Mutating a minibinder against a Bacillaceae hydrogenase maturation protease

The target was a hydrogenase maturation protease from Bacillaceae, and the starting design was a helical minibinder of 91 residues.

Target: MDSIIVLGIGNQLMMDDGIGIYIVEKLKKQNKDNRIQYVIGESDIDYCLNVIEKAEFIIIVDAAISGKTPGEITVFPLHALTYQEELGFSSHNLHFLNLICHSNKRYKGIIIGIEPHEVNFHFGLSHLLDKRFSAITKKVNQIINKHVIGR

Starting design: MFDDSDDIDVKQIIVAIKEALKLFKKRIKRKRKVGLIKSSSDLYASINEFKSEFYPLLKEYLESNGFSPEQQKRVLDIFERLFEEFVKELQ

The predicted pose of the binder on its target:
């Protein structure tokens, strides 16, 4: 049975920068598929590296600024980050992503990026993303399931 | 300058501080479970790391959002007391 880790990263103290954590928290409570381990990693690099060490496939859920409409989802292959600037991710997550991209381990996976509406020192989502949270979570779940099928 | 409306803004920040401490407690539990925190030295390293992450964010927020120097000092003093109590609970 393949081991798949869905890792929520970000910072819940910074409004929509917490969206990846909130989504993974909800999906973890709803999960009925024992092939998938949902993990809350925050921006804790040591912890994140520890939990993904033996994963066969990694799905990272994070806020990503790409100039799109708030709540819009963009999917990136992990290996595609090797050659691109990281303008869409927070500085804490850039360091973690850079480490896994340059690892001898050669991690396989994707990043599911959700466009933030607002990033400020505030616990909880912006009003806009809070209203769209269930719909965004449903779309993220569909993407995850697509990558789990046939494993 | 220290009217009741200013106390409401300070109360909201204190709530955010308490929520941040709850998140840090969960972080400690996770790291212990996987063996990244085994000793008192490991624990204090994690405590220092968290404070280094949180304290600048709090200071920057207070400076950028129109809090008086007196309000800033009051919030930071409350943070230090809450943090000291929190560290004692972890031991």

The binder's first helix lay across a mostly loop-built surface. Its E19, A20 and L23 met a patch formed by target Q12, L13 and F123, while R27, R30 and K31 faced the acidic target residues E42 and D44. Further along, binder V34 and L36 sat against the target helix carrying Y47. From the second helix, F54, L57, L58 and Y61 gathered around target F121. All structures, and all verdicts on whether binding rose, fell or held, came from computation rather than measurement.

1. The first mutant combined R27->Y and R30->F in the first helix. Both arginines had formed salt bridges with target E42, with R27 also touching D44 and R30 touching I40 and Y47. Predicted binding deteriorated sharply versus the starting design. The mutant could not be placed reliably on the target. Losing two positive charges beside an acidic patch was a plausible cause, though their effects could not be separated.

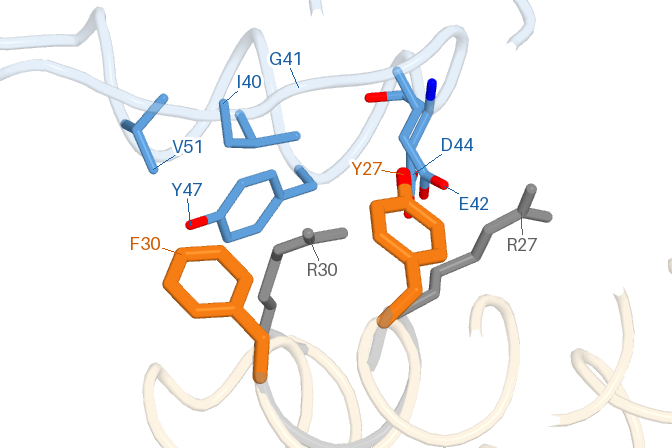
R27->Y and R30->F near target I40, E42, D44 and Y47, overlaid on the earlier pose, with old side chains gray, new ones orange and target residues blue. In every panel, a dashed line is a polar contact in that particular model; the text counts only contacts that most of the models share.

2. R27->N and K31->H together replaced the binder's salt-bridge partners for target E42 and D44, respectively. This mutant's predicted affinity decreased greatly. No dependable binding arrangement emerged, perhaps because the shorter, largely neutral side chains could not pair with the acids.

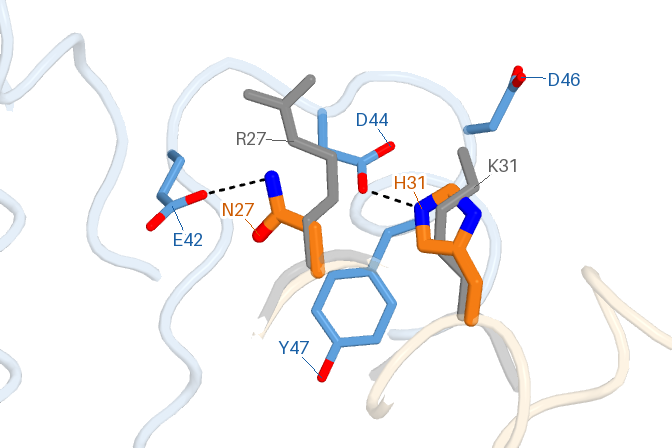
R27->N and K31->H with target E42, D44, D46 and Y47.

3. L23->Y changed a first-helix leucine that rested against target Q12 and F123. The complex was predicted to form far less readily. Tyrosine kept both contacts and reached target E25 too, but its rigid ring and polar hydroxyl may have fitted poorly where leucine had sat.

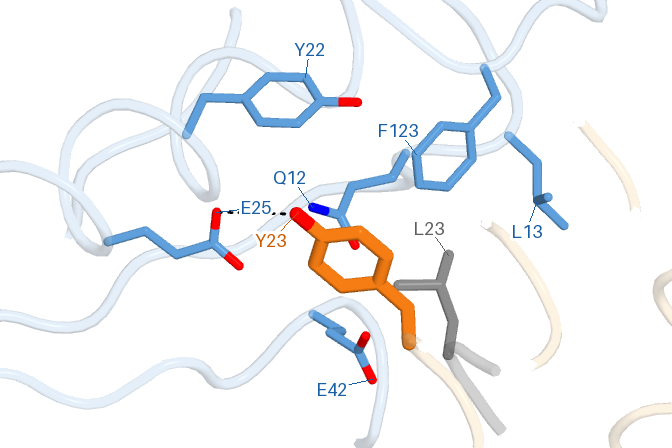
L23->Y among target Q12, L13, E25 and F123.

4. L23->H put a smaller, more polar ring in place of the same leucine. Modelled binding was lower. Histidine stayed against target F123 and hydrogen-bonded to Q12, which apparently did not repay the loss of leucine's nonpolar fit.

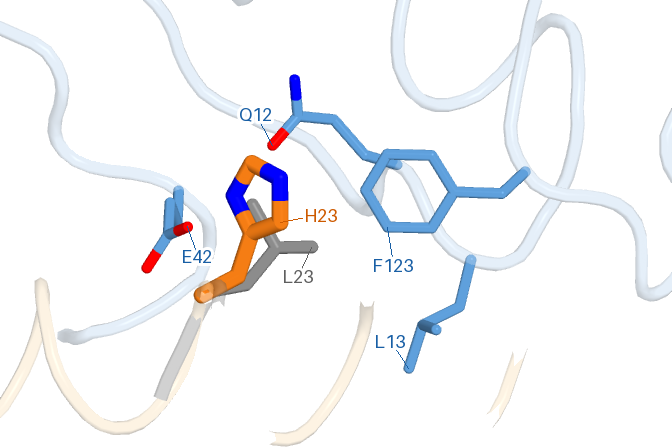
L23->H beside target Q12, L13 and F123.

5. A20->E replaced a small first-helix residue that touched target L13. Predicted engagement faded badly. Glutamate only grazed L13, and binder R30 and F54 lost their contacts with target I40 and F121, respectively. A charge next to that leucine was probably costly to shield from water.

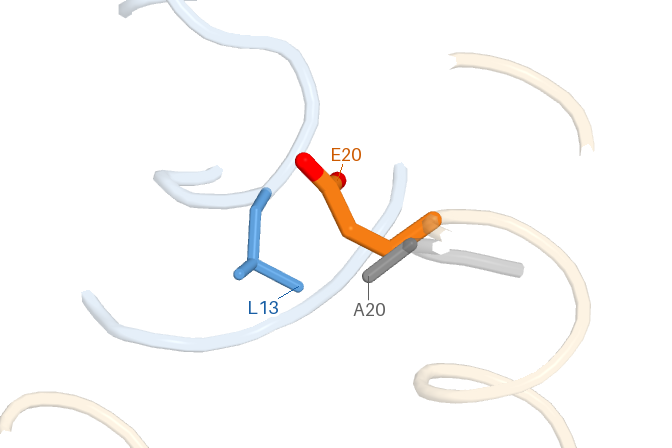
A20->E next to target L13.

6. R27->A trimmed away the arginine that bridged to target E42 and leaned on D44. Computed binding deteriorated steeply versus the best design so far, still the starting one. The binder's position became uncertain. As a single mutation, this showed that losing R27 was enough to unsettle the modelled complex.

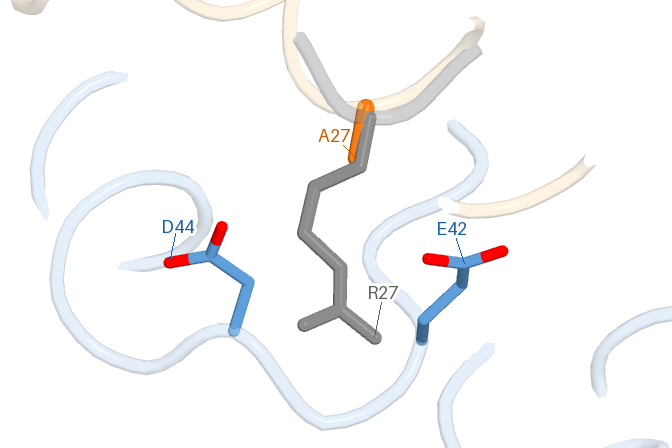
R27->A opposite target E42 and D44.

7. V34->Q altered a valine near the end of the first helix, which lay against target Y47 and N50. Expected affinity decreased by a wide margin. There was no trustworthy pose to inspect, but a compact nonpolar group presumably suited the tyrosine better than a longer, polar amide.

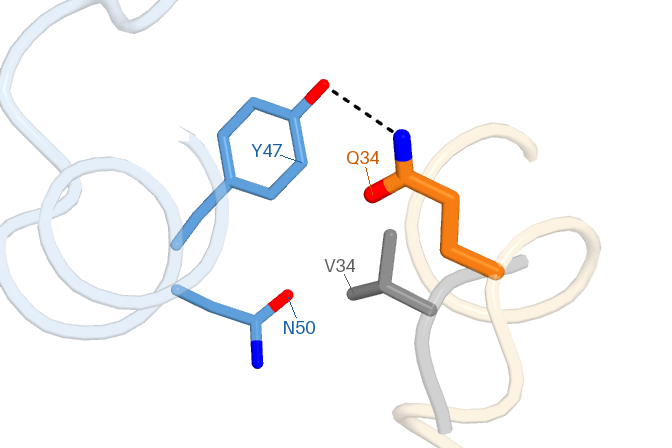
V34->Q beside target Y47 and N50.

8. E19->D shortened a binder side chain touching target F123, while R27->F removed the salt bridge to target E42. With both, the complex was expected to form much less readily. The prediction settled on no clear placement. Losing R27 could have explained this alone, so little was learned about aspartate at position 19.

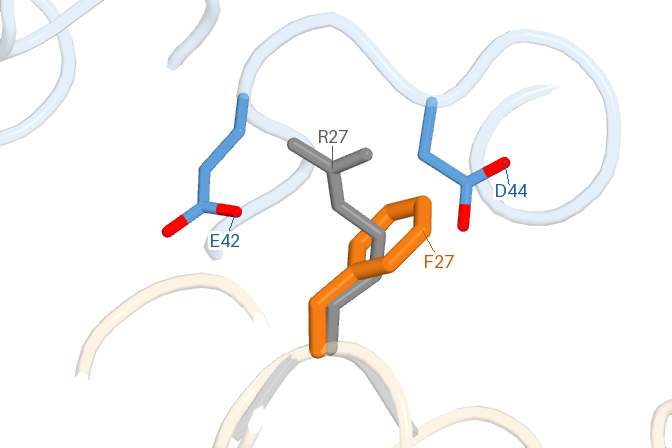
R27->F facing target E42 and D44.

9. K31->R swapped out a first-helix lysine that touched target D44 and Y47 and formed a salt bridge with D44. Predicted binding was higher. Arginine kept the salt bridge but not the Y47 contact, and binder L23 gained a contact with target L13. The broad guanidinium group may have paired better with the carboxylate. This became the best design so far.

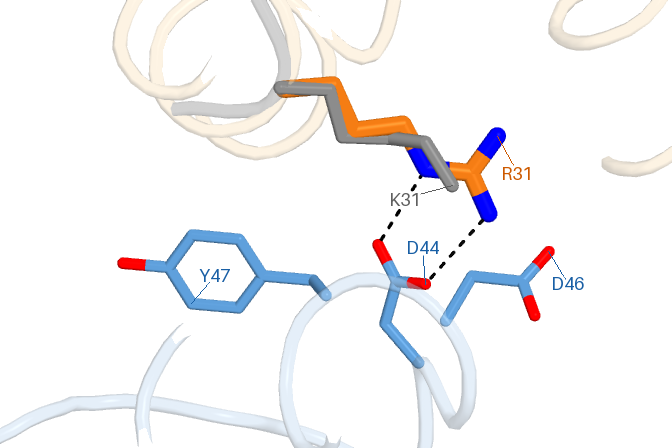
K31->R with target D44, D46 and Y47.

10. A16->Q lengthened a first-helix residue that had no consistent contact with the target. Modelled engagement intensified, and the mutation was carried forward alongside R31. Glutamine lay against target F123 and hydrogen-bonded to its backbone. It seemed long enough to reach a loop that alanine could not, bringing an amide suited to the exposed main chain.

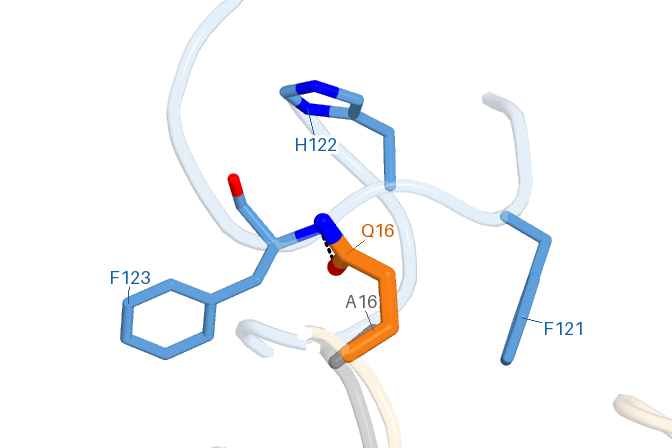
A16->Q near target F121, H122 and F123.

11. E19->H and Y61->H changed one residue on each of the two helices, touching target F123 and F121, respectively. Computed binding improved over the best design so far, and both were kept. Each histidine retained its predecessor's contact, and binder I13 now met F121. Removing a negative charge near an aromatic ring may have helped, as may the smaller ring at 61, but neither mutation was tested alone.

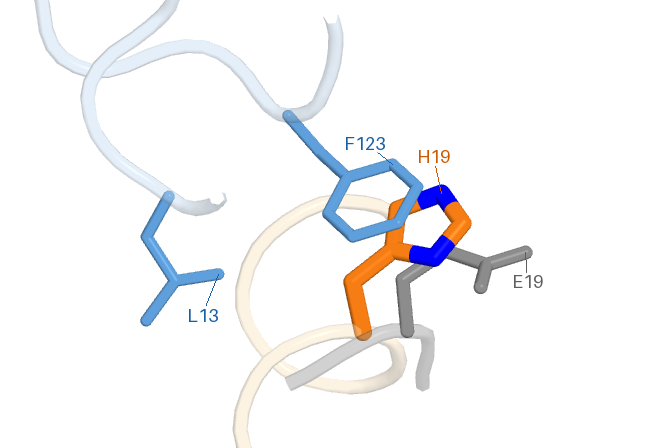
E19->H alongside target L13 and F123.

12. R30->G removed a binder side chain that bridged to target E42 and rested on Y47. Predicted affinity decreased. Glycine made no salt bridge and scarcely brushed Y47, and its flexibility may also have weakened the helix.

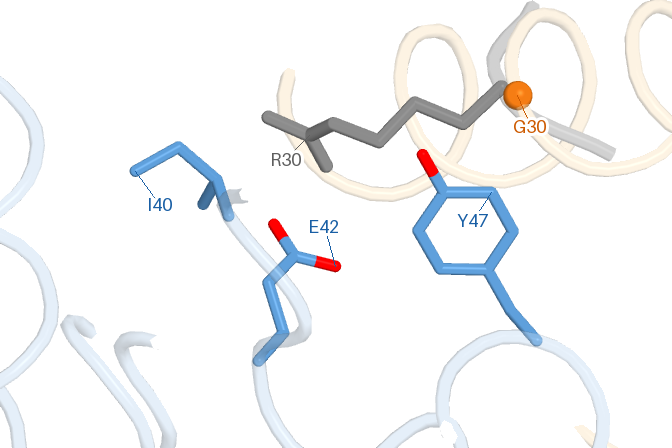
R30->G near target I40, E42 and Y47.

13. R30->Y exchanged the same arginine, partner to target E42 and Y47, for an aromatic ring. The complex was predicted to form far less readily. Tyrosine touched target I40 and hydrogen-bonded to Y47, and binder K26 and R31 found new salt bridges to target E25 and E42, respectively. However, binder I13 and Q16 lost target F121, and A20 lost L13. The interface appeared to have shifted at the expense of its hydrophobic end.

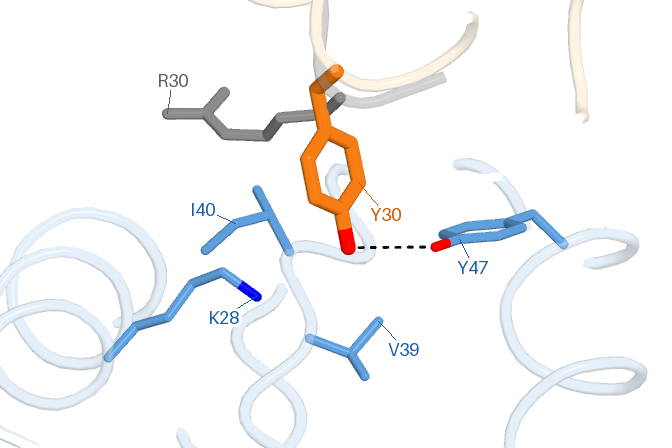
R30->Y with target K28, V39, I40 and Y47, with the old binder overlaid on the new pose.

14. A20->R placed a long, positive side chain where binder alanine met target L13. Computed binding was much lower. Arginine still touched L13, but binder L23 no longer did. As with glutamate, a charged group seemed ill suited to this nonpolar spot.

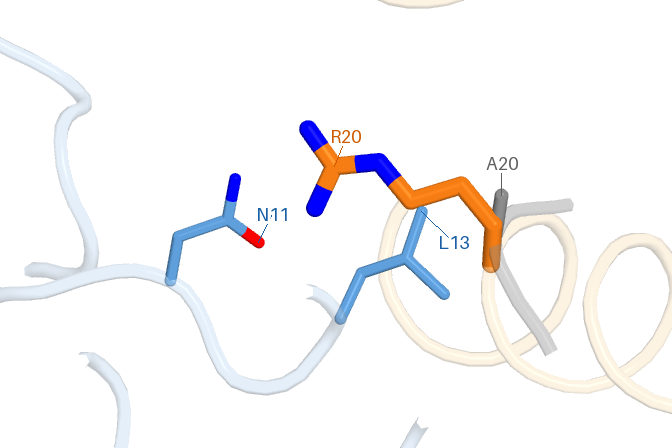
A20->R beside target N11 and L13.

15. L23->F replaced the binder leucine that by now touched target Q12, L13 and F123. Predicted engagement faded. Phenylalanine met the same residues, so the contacts did not explain the drop. Since tyrosine and histidine had also fared worse, ring shape was a likelier problem than polarity alone.

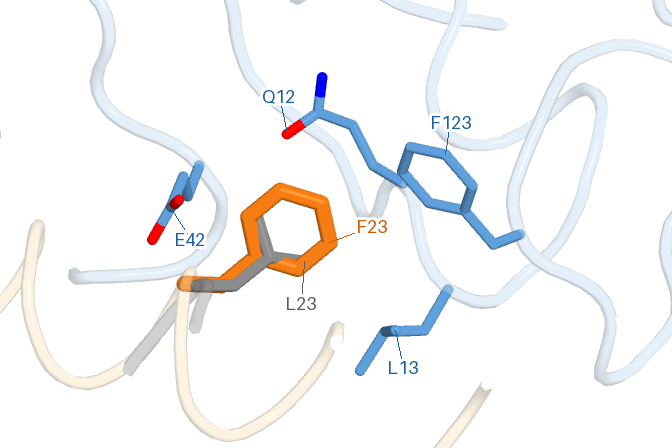
L23->F among target Q12, L13, E42 and F123.

16. A20->M gave the binder a longer, uncharged side chain at its contact with target L13. Modelled binding held about steady versus the best design so far, and the mutation was not kept. Methionine maintained the contact, while binder R27 shifted from target D44 to E42. This suggested that charge, more than length, had hurt the other mutants at position 20.

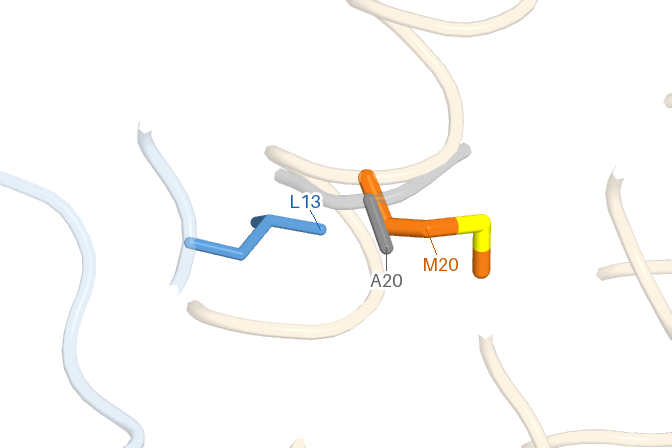
A20->M against target L13.

17. L58->Q replaced a second-helix leucine lying against target F121. Predicted affinity was roughly maintained, and the leucine stayed. Glutamine still touched F121, perhaps tolerated because neighboring binder residues also covered the ring.

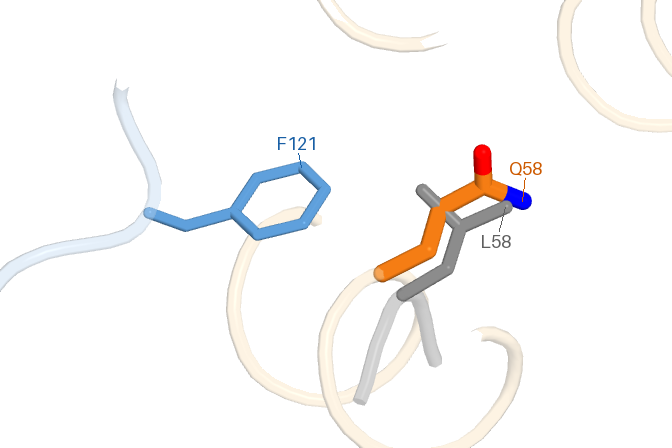
L58->Q next to target F121.

The best design overall was mutant 11, carrying A16->Q, E19->H, K31->R and Y61->H. Its predicted binding was far better than the starting design's, and its interface was modelled with confidence.

Final design: MFDDSDDIDVKQIIVQIKHALKLFKKRIKRRRKVGLIKSSSDLYASINEFKSEFYPLLKEHLESNGFSPEQQKRVLDIFERLFEEFVKELQ

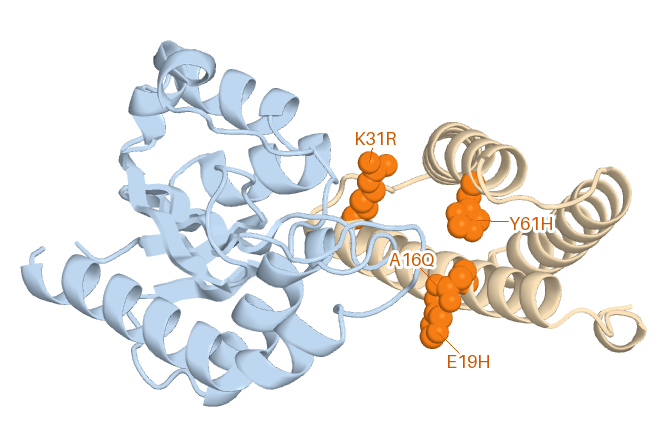
The whole final complex, with the target pale blue, the binder pale orange and side chains differing from the start as orange spheres.

At the target's acidic patch, the predictions favored arginine at binder positions 27, 30 and 31. R30 paired with target E42 and R31 with D44. R27 touched D44 without a salt bridge in the final model, yet every mutant lacking it had fared far worse. Nearby, target Y47 suited compact, nonpolar V34 better than glutamine, and also met binder L36, which was never varied.

Around target L13 and F123, the predictions favored leucine at binder 23, an uncharged alanine or methionine at 20, and glutamine at 16 to hydrogen-bond with the loop backbone. Histidines at 19 and 61 were supported only as a pair. Target F121 was covered by binder I13, Q16, F54, L57, L58 and H61, with position 58 also accepting glutamine. The changes to avoid, by these predictions, were charge at 20, rings at 23, glutamine at 34 and loss of the positive charges facing the target's acids.